Engineer: The target is a SipL SPOCS domain-containing protein from Pseudobacteroides, possibly a single domain of it: MNSEIVLTSILLGSQDNIKSRKVLKGSFVLEEGQMDIYEIRKINAAICDVNDYEDEGTYYASGKVKVTMDYLVEKDCDNVESITYYLPFFLNREDKLEELQLERLSINVLFPRSLEIEAYVISCSCK

The starting binder is a nanobody: DVQLVESGGGLVQAGGSLGLSCAASGTITIIYQMGWYRQAPGKQREMVATSAINGALKYADSAKGRFTISRDNAKNTVYLQMNSLKPEDTAVYYCNYIIYVGPFNYEYYWGQGTQVTVSS

Folding the sequences together gives this model.
């Protein structure tokens, strides 16, 4: 059985301000020594390690989406494990003044030890 | 800290109805989503119904047409009306709140569960 978690930014403005979008996908399996996922307790995601590029009037950005999750390992216990995964990206920008934002995060937990993560990164004129 | 208080579970005959409620108290910033999940013996926890901040409702196929999720935002309370109950609806029902604490920074809260038993 899997459990899908879909989170969408509540701070995004008009969709007309989005100039480009990149969908990032990753499949992950918990490493040896990490305990099985029982229950998700916290999800945090952010764009990090951003680098801007210009090549003959064409603009690009690279970076990573950092996804951190805290989870319980079994019912009625205090043991919370924290895991972090990175989804790298490159995307085109029409203007160097555009901002990068995380639009949507989808986490599919394939119990007990696998995860599929999708992240939507946008470049927008979001002021 | 958010605390969830569930009520309304119990024993009911097949074909009957039952209403669940779950009230959230404590330090609540923005409730991104409220929902109901259930777990039958020997099975993993599954979504039953969710109600998102943007007004979107989602139901499991097994609940469509029989169950209705609703909410009272003033009381930070979510409800599940269950009609036409079947023995296969027997499970522990959990309420779930997703709390927004910052951009893509979410905390998950779960109730302790309430038993629903549907006798044939």
């Amino acid at each position: 059985m899997n459990s899908e978690i879909v989170l969408t930014s509540i701070l995004l403005g008009s969709q007309d301000n989005i100039k480009s979008r990149k969908v990032l996908k990753g499949s992950f399996v918990l490493e040896e020594g990490q305990m099985d996922i029982y229950e998700i307790r916290k999800i945090n995601a952010a764009i990090c390690d951003v680098n801007d590029y210009e090549d003959e009037g064409t603009y690009y950005a690279s970076g990573k989406v950092k996804v951190t999750m805290d989870y319980l390992v079994e019912k009625d216990c205090d043991n919370v494990e924290s895991i972090t995964y990175y989804l790298p990206f490159f995307l085109n920008r029409e203007d160097k003044l555009e901002e990068l934002q995380l639009e949507r995060l989808s986490i599919n937990v394939l119990f007990p030890r696998s995860l599929e993560i999708e992240a939507y990164v946008i470049s927008c004129s979001c002021k | 800290d958010v605390q969830l208080v569930e009520s309304g579970g119990g024993l009911v005959q097949a074909g009957g109805s039952l209403g669940l409620s779950c009230a959230a108290s404590g330090t609540i910033t923005i409730i991104y989503q409220m929902g109901w999940y259930r777990q039958a013996p020997g099975k993993q926890r599954e979504m039953v119904a969710t109600s998102a901040i943007n007004g979107a409702l989602k139901y499991a196929d097994s609940a469509k047409g029989r169950f209705t999720i609703s909410r009272d935002n003033a009381k930070n309370t979510v409800y599940l009306q269950m009609n036409s109950l079947k023995p296969e609806d027997t499970a522990v029902y959990y309420c779930n709140y997703i709390i927004y604490v910052g951009p893509f920074n979410y905390e998950y809260y779960w109730g302790q569960g309430t038993q629903v038993t549907v006798s044939s």

Where does it sit?

Analyst: Every structure and outcome here is a computational prediction, with nothing measured. Numbering runs sequentially along each chain, without an antibody scheme.

The nanobody's CDR3 lies along the target strand from Arg41 to Ala45, pairing backbone to backbone through binder residues Phe104, Tyr106 and Tyr108. Its side chains also reach the target's Ile5 to Leu11 stretch, which passes from strand into loop, and the strand from Leu102 to Leu105. Binder Tyr32, in CDR1, meets target Leu7, Thr8 and Ile10, while framework Arg45 forms a salt bridge with target Glu39.

Engineer: Each round is compared with the parent sequence, the best design up to that point. What does Phe104Leu do?

Analyst: Predicted affinity falls. The CDR3 phenylalanine sits among target Leu7 to Ser9, Ala45 and Leu102 to Leu105. With leucine, no reliable pose emerges, so there are no new contacts to compare. The smaller side chain may fill that space less well.

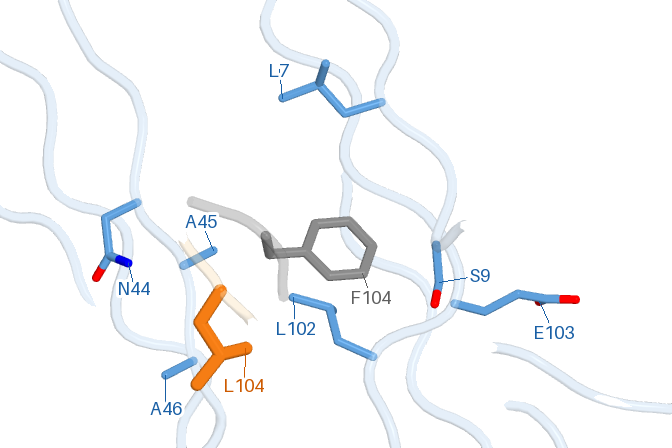
Phe104Leu overlaid on the parent's pose near target Leu7, Ala45 and Leu102, with the old side chain gray, the new one orange and target residues blue. Only one of the repeated predictions is pictured each time, with dashes for its possible hydrogen bonds; the text follows the consensus of the predictions, so the two can differ.

Engineer: And Tyr108Trp, further along CDR3?

Analyst: Predicted affinity rises sharply. Tyrosine lies against target Ile5, Ile40, Arg41 and Ile43. Tryptophan keeps all of that, along with the backbone pairing to Arg41, and also reaches target Leu7 and Lys42. Its broader ring probably covers this hydrophobic surface more fully. This variant becomes the parent sequence.

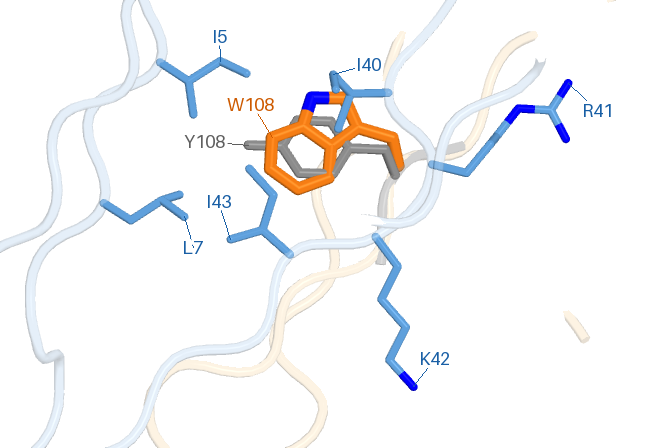
Tyr108Trp with target Ile5, Leu7 and Ile40 to Ile43.

Engineer: What happens with Phe104Asp?

Analyst: There is a large fall in predicted affinity. The nanobody adopts a different pose, in which aspartate contacts target Ile47 and none of the ring's former neighbours. A short, charged group is probably costly to bury in that largely nonpolar space.

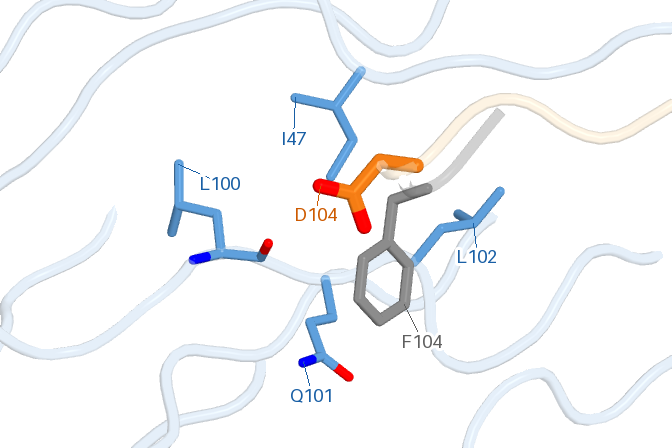
Phe104Asp, with the parent overlaid on the variant's pose, near target Ile47, Leu100 and Leu102.

Engineer: How does Tyr106Glu fare?

Analyst: Predicted affinity falls steeply. Glutamate still touches target Leu7 and pairs with the Ile43 backbone, but tyrosine's hydrogen bond to the Thr8 backbone goes. Binder Tyr32 also loses its bond to that backbone, and binder Glu107 its salt bridge with target Lys42. Trading a ring for a charge beside Leu7 seems to unsettle the surrounding interface.

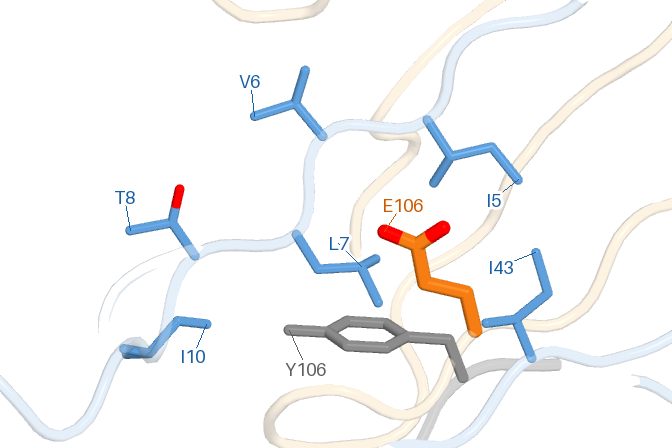
Tyr106Glu with target Leu7, Thr8 and Ile43.

Engineer: What about Tyr32Lys, in CDR1?

Analyst: Predicted affinity falls a long way. Tyrosine rests on target Leu7 and Ile10 and hydrogen bonds to Thr8. Lysine retains only Ile10, and binder Trp108 loses touch with Leu7. A flexible, charged chain is likely a poor cover for this nonpolar patch.

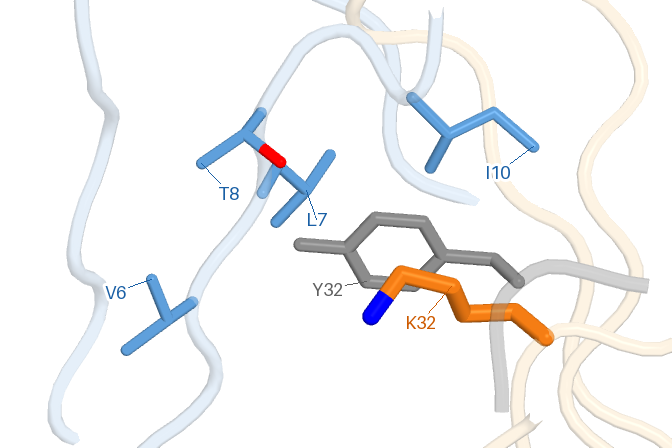
Tyr32Lys with target Leu7, Thr8 and Ile10.

Engineer: And the opposite charge, Tyr32Glu?

Analyst: Again, predicted affinity falls heavily. Glutamate only grazes target Thr8 and Ile10, losing tyrosine's hydrogen bonds and its contact with Leu7. Since both charges do badly, the problem is probably the missing ring or charge in general, whatever its sign.

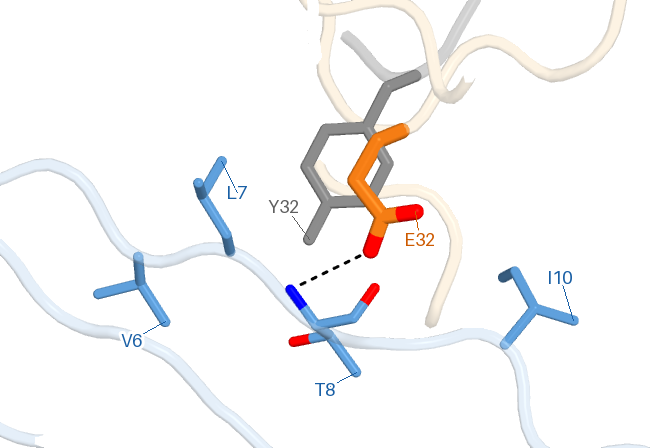
Tyr32Glu with target Leu7, Thr8 and Ile10.

Engineer: What comes of Asn105Asp, in CDR3?

Analyst: Predicted affinity is essentially unchanged. Aspartate keeps asparagine's contact with target Asn44 and adds a salt bridge to target Lys42. Binder Glu107 already pairs with that lysine, and surface salt bridges compete with water, which may explain the lack of benefit. The parent sequence keeps asparagine.

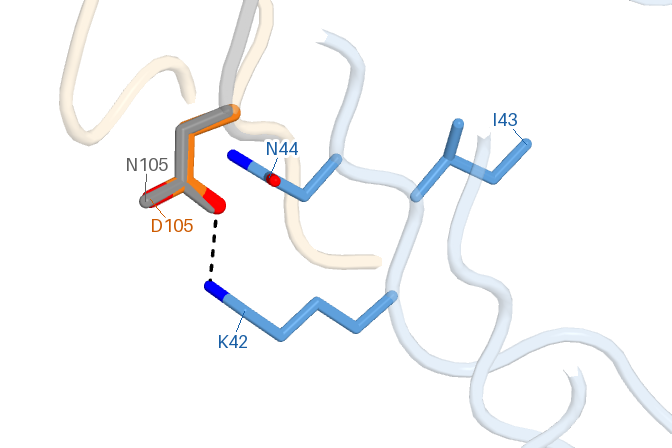
Asn105Asp with target Lys42, Ile43 and Asn44.

Engineer: How about Tyr32Trp/Phe104Gly/Glu107Asn together?

Analyst: Predicted affinity falls, and the nanobody docks differently. Trp32 lies on target Ser9 and Leu11 instead of Leu7 and Ile10. Gly104, with no side chain to pack, bonds to the backbone of target Ile47. Asn107 gives up the salt bridge with target Lys42 and hydrogen bonds to Asn44. Removing the ring at 104 is a plausible cause, but the mutations cannot be separated.

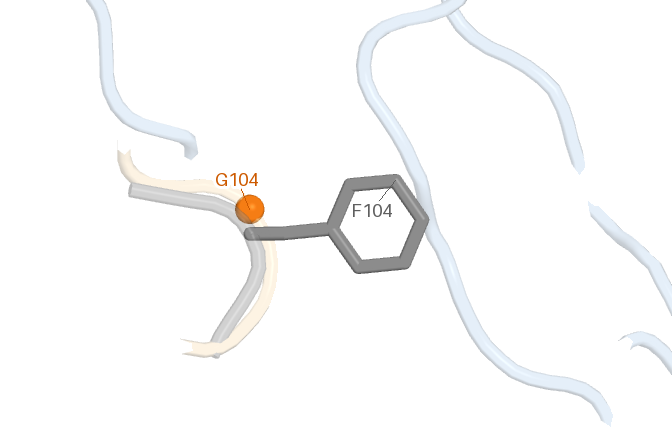
Phe104Gly, with the parent overlaid on the variant's pose and no target residue close enough to draw.

Engineer: What does Tyr100Glu do in CDR3?

Analyst: Predicted affinity rises. Tyrosine simply leans on target Ile10. Glutamate lies along Ser9 to Leu11, hydrogen bonding to Ser9 and to the backbone of Ile10 and Leu11. Loops often expose backbone NH groups that a carboxylate can accept bonds from, which may be why a charge suits this spot. Binder Ile30, Ile53 and Pro103 also gain contacts with the loop, although Phe104 and Trp108 slip off target Leu7. The mutation joins the parent sequence.

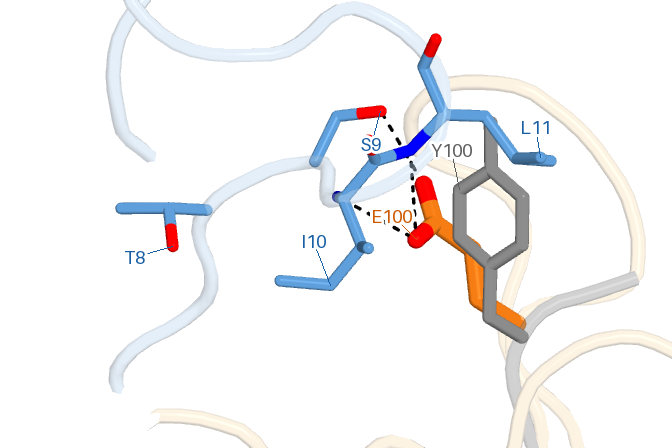
Tyr100Glu with target Thr8, Ser9, Ile10 and Leu11.

Engineer: And Tyr32Phe/Asn105Thr/Tyr106Phe?

Analyst: This combination raises predicted affinity. Both new phenylalanines stay on target Leu7 while giving up the tyrosines' hydrogen bonds to Thr8. Thr105 hydrogen bonds to target Asn44, which asparagine only touched. Binder Phe104 regains Leu7 and adds a backbone hydrogen bond to target Ser9. The hydroxyls at 32 and 106 thus appear dispensable here, though no single mutation can take the credit. All three carry forward.

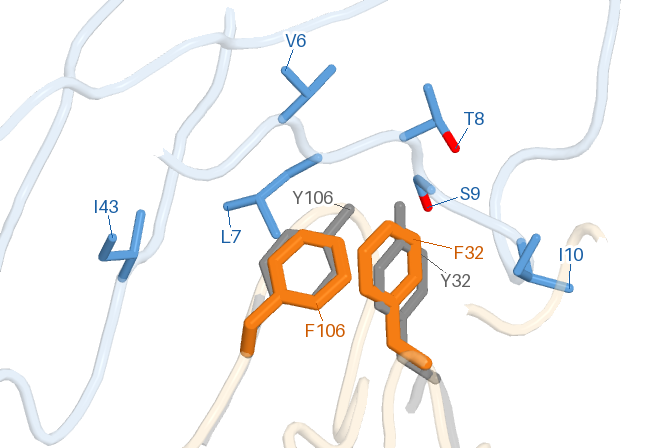
Tyr106Phe and Tyr32Phe with target Leu7, Thr8, Ile10 and Ile43.

Engineer: What is the effect of Phe104Ile?

Analyst: It lowers predicted affinity. Isoleucine holds on to target Ala45 and Leu102 and picks up Leu12, but loses Leu7 to Ser9 and Glu103 to Leu105. Being hydrophobic is apparently not enough without the ring's reach across the pocket.

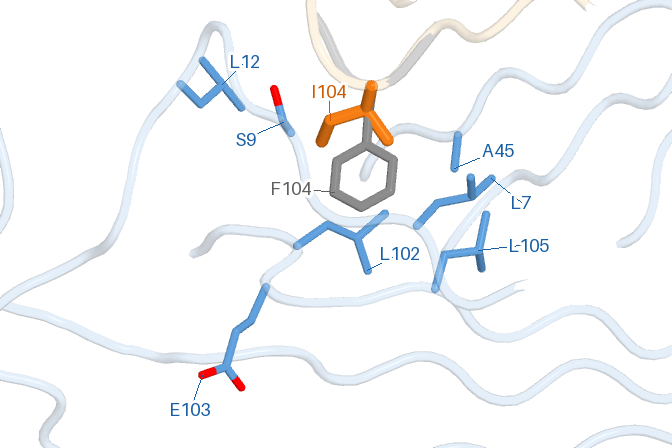
Phe104Ile with target Leu7, Leu12, Ala45 and Leu102.

Engineer: What about Ile98Arg/Phe104Leu/Glu107His, all in CDR3?

Analyst: Predicted affinity falls substantially. Arg98 leaves isoleucine's partner, target Ile5, to touch Leu7 and hydrogen bond to the Val6 backbone. Leu104 loses target Leu7, Thr8 and Glu103 to Leu105. His107 stays beside target Lys42 without the salt bridge. Any of these could contribute.

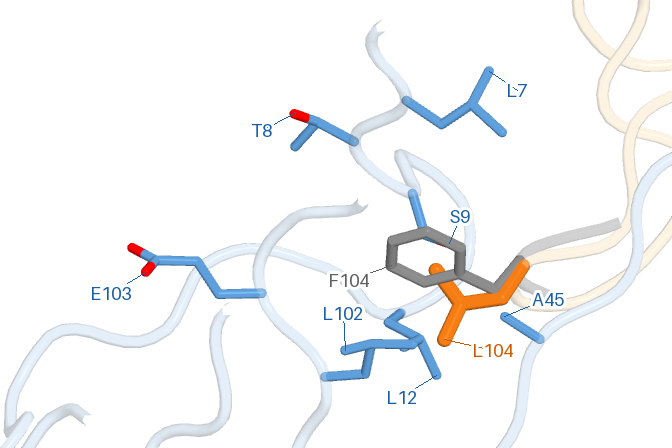
Phe104Leu, within the combined variant, with target Leu7, Leu12, Ala45 and Leu102.

Engineer: And Phe104Leu alone, on the current parent sequence?

Analyst: Predicted affinity falls here too, though less than with the combination. Leucine preserves the backbone hydrogen bonds and touches target Ser9, Leu12 and Leu102, but misses Leu7, Thr8 and Glu103 to Leu105. That points to lost side-chain packing as the cost. It also suggests that Ile98Arg, Glu107His or both added to the previous round's fall.

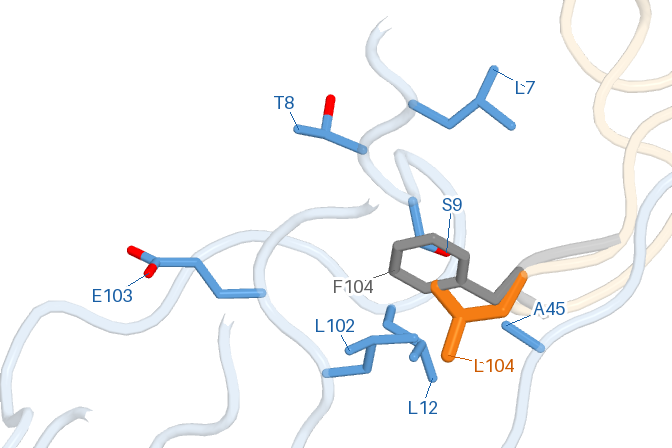
Phe104Leu with target Leu7, Ser9, Leu12 and Leu102.

Engineer: How does Ile98Pro turn out?

Analyst: The fall in predicted affinity is large. Isoleucine rests against target Ile5, whereas proline makes no lasting contact. Binder Gln44 and Ile53 also come away from target Met1 and Ile10, respectively. Proline lacks a backbone NH and restricts the chain, so it may distort the base of CDR3 as well as removing a hydrophobic contact.

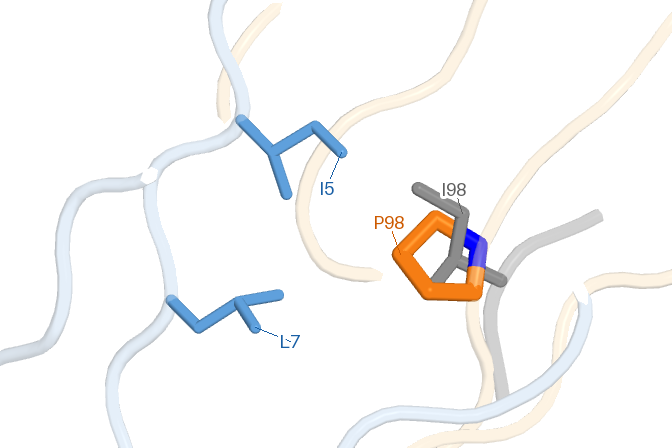
Ile98Pro with target Ile5 and Leu7.

Engineer: What about Phe32Ile?

Analyst: Predicted affinity falls. Phenylalanine lies on target Leu7 and Thr8, while isoleucine merely brushes Leu7 and Ile10. Binder Phe104 loses Leu7 as well. The shorter, branched side chain probably cannot cover the patch as the flat ring does.

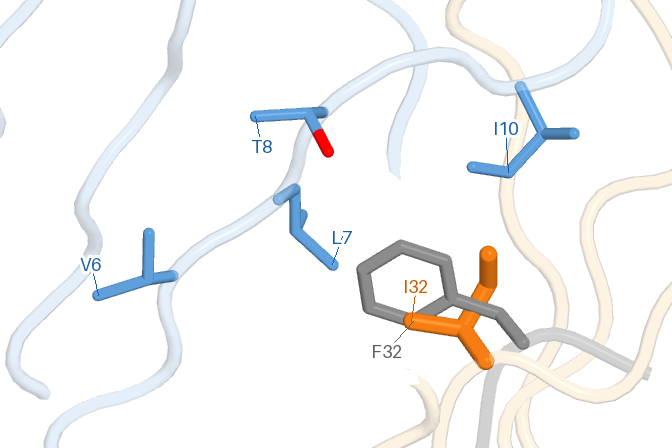
Phe32Ile with target Leu7, Thr8 and Ile10.

Engineer: And Phe32Tyr/Phe104Met/Trp108Asn?

Analyst: Predicted affinity falls markedly, and the pose shifts. Tyr32 touches target Ile10 in place of Leu7 and Thr8. Met104 packs only against target Ala45 and Leu102. Asn108 hydrogen bonds to target Ile40 and Arg41 but loses tryptophan's hydrophobic packing. The salt bridge from binder Arg45 to target Glu39 goes too. So much lost packing could explain the result, although each mutation's share is unknown.

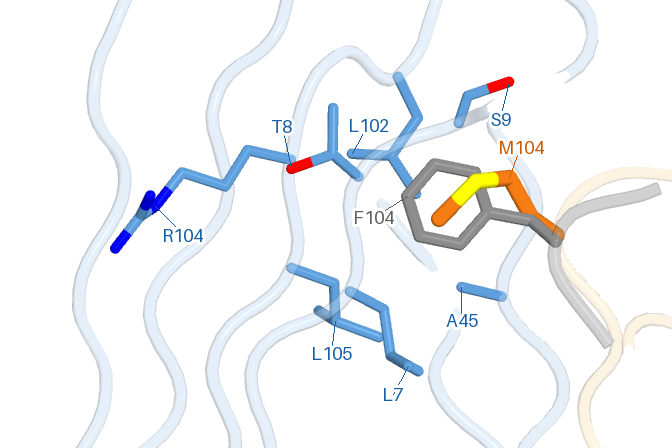
Phe104Met with target Leu7, Ala45, Leu102 and Leu105.

Engineer: What does Ile53Ala do, in CDR2?

Analyst: Predicted affinity holds about level. Alanine scarcely reaches target Ile10, which isoleucine packs against, but binder Phe32 picks up that contact, perhaps compensating. Binder Phe104 loses its bonds to target Ser9 and Asn44 and its packing on Ala45, and the contacts do not explain why that costs so little. The parent sequence keeps isoleucine.

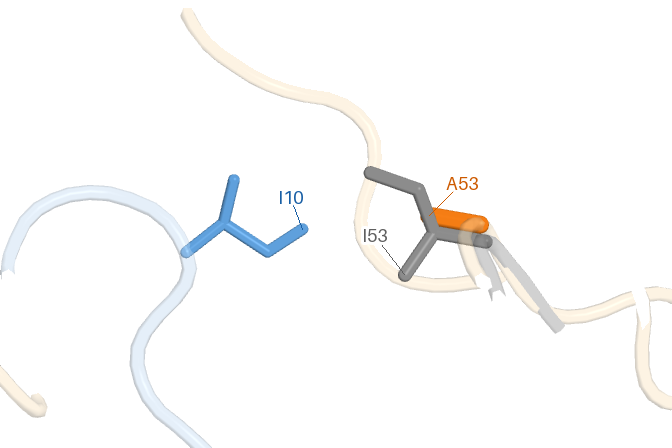
Ile53Ala with target Ile10.

Engineer: How about Thr105Arg/Phe106Leu/Glu107Gln?

Analyst: Predicted affinity falls by a wide margin. Arg105 touches target Asn44 without threonine's hydrogen bond. Leu106 keeps target Leu7 and the Ile43 pairing, but offers less surface than a ring. Gln107 cannot form the salt bridge with target Lys42. Binder Ile30 also leaves the target loop. Adding positive charge and removing negative charge near that lysine may be unfavorable, but the individual effects are unresolved.

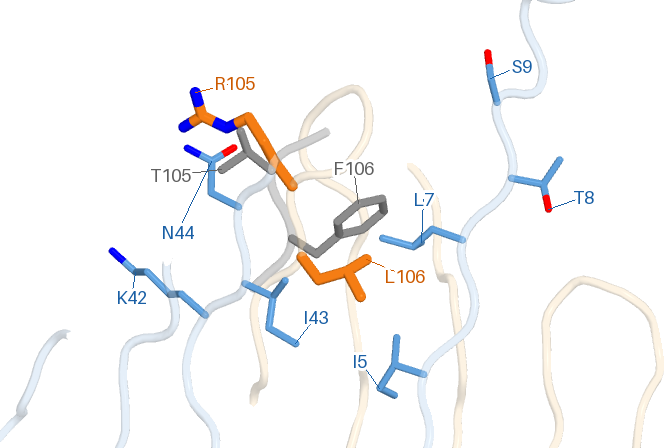
Phe106Leu and Thr105Arg with target Leu7, Lys42, Ile43 and Asn44.

Engineer: Which design comes out best overall?

Analyst: The one carrying Tyr32Phe/Tyr100Glu/Asn105Thr/Tyr106Phe/Tyr108Trp. Its predicted affinity is far above the starting design's, and its interface is modelled with confidence.

Its sequence is: DVQLVESGGGLVQAGGSLGLSCAASGTITIIFQMGWYRQAPGKQREMVATSAINGALKYADSAKGRFTISRDNAKNTVYLQMNSLKPEDTAVYYCNYIIEVGPFTFEWYWGQGTQVTVSS

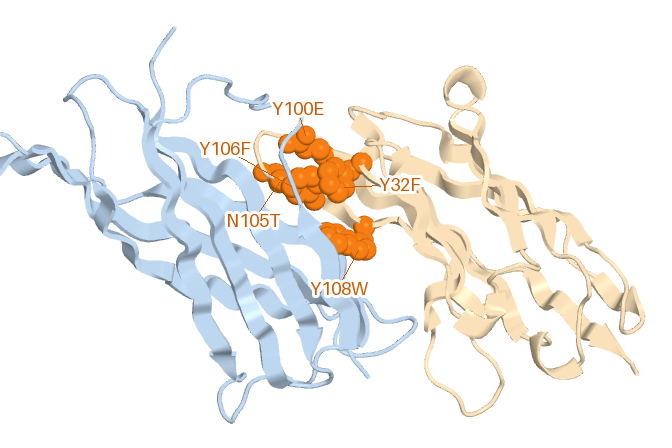
The whole final complex, with the target pale blue, the binder pale orange and side chains that differ from the start shown as orange spheres.

Engineer: So what does this target want from a binder?

Analyst: The predictions favor a CDR3 that pairs with the target strand from Arg41 to Ala45, with aromatic rings gathered around target Leu7. On the binder, that means tryptophan at 108, covering target Ile5, Ile40 and Ile43, and phenylalanine at 104, reaching across to target Leu102 through Leu105. Every replacement tried at 104 belongs to a variant with lower predicted affinity. Rings also suit binder positions 32 and 106, where phenylalanine serves without a hydroxyl.

Polar side chains are favored where they have partners, most clearly binder Glu100 against the target's Ser9 to Leu11 loop. Binder Thr105 with target Asn44 and binder Glu107 with target Lys42 also fit, though neither is tested alone. Isoleucine at binder position 98 sits well against target Ile5, while position 53 tolerates alanine.

The predictions argue against charges at binder positions 32, 104 and 106, smaller aliphatic substitutes for the rings at 32 and 104, and proline at 98. An extra salt bridge to target Lys42 brings no clear predicted gain.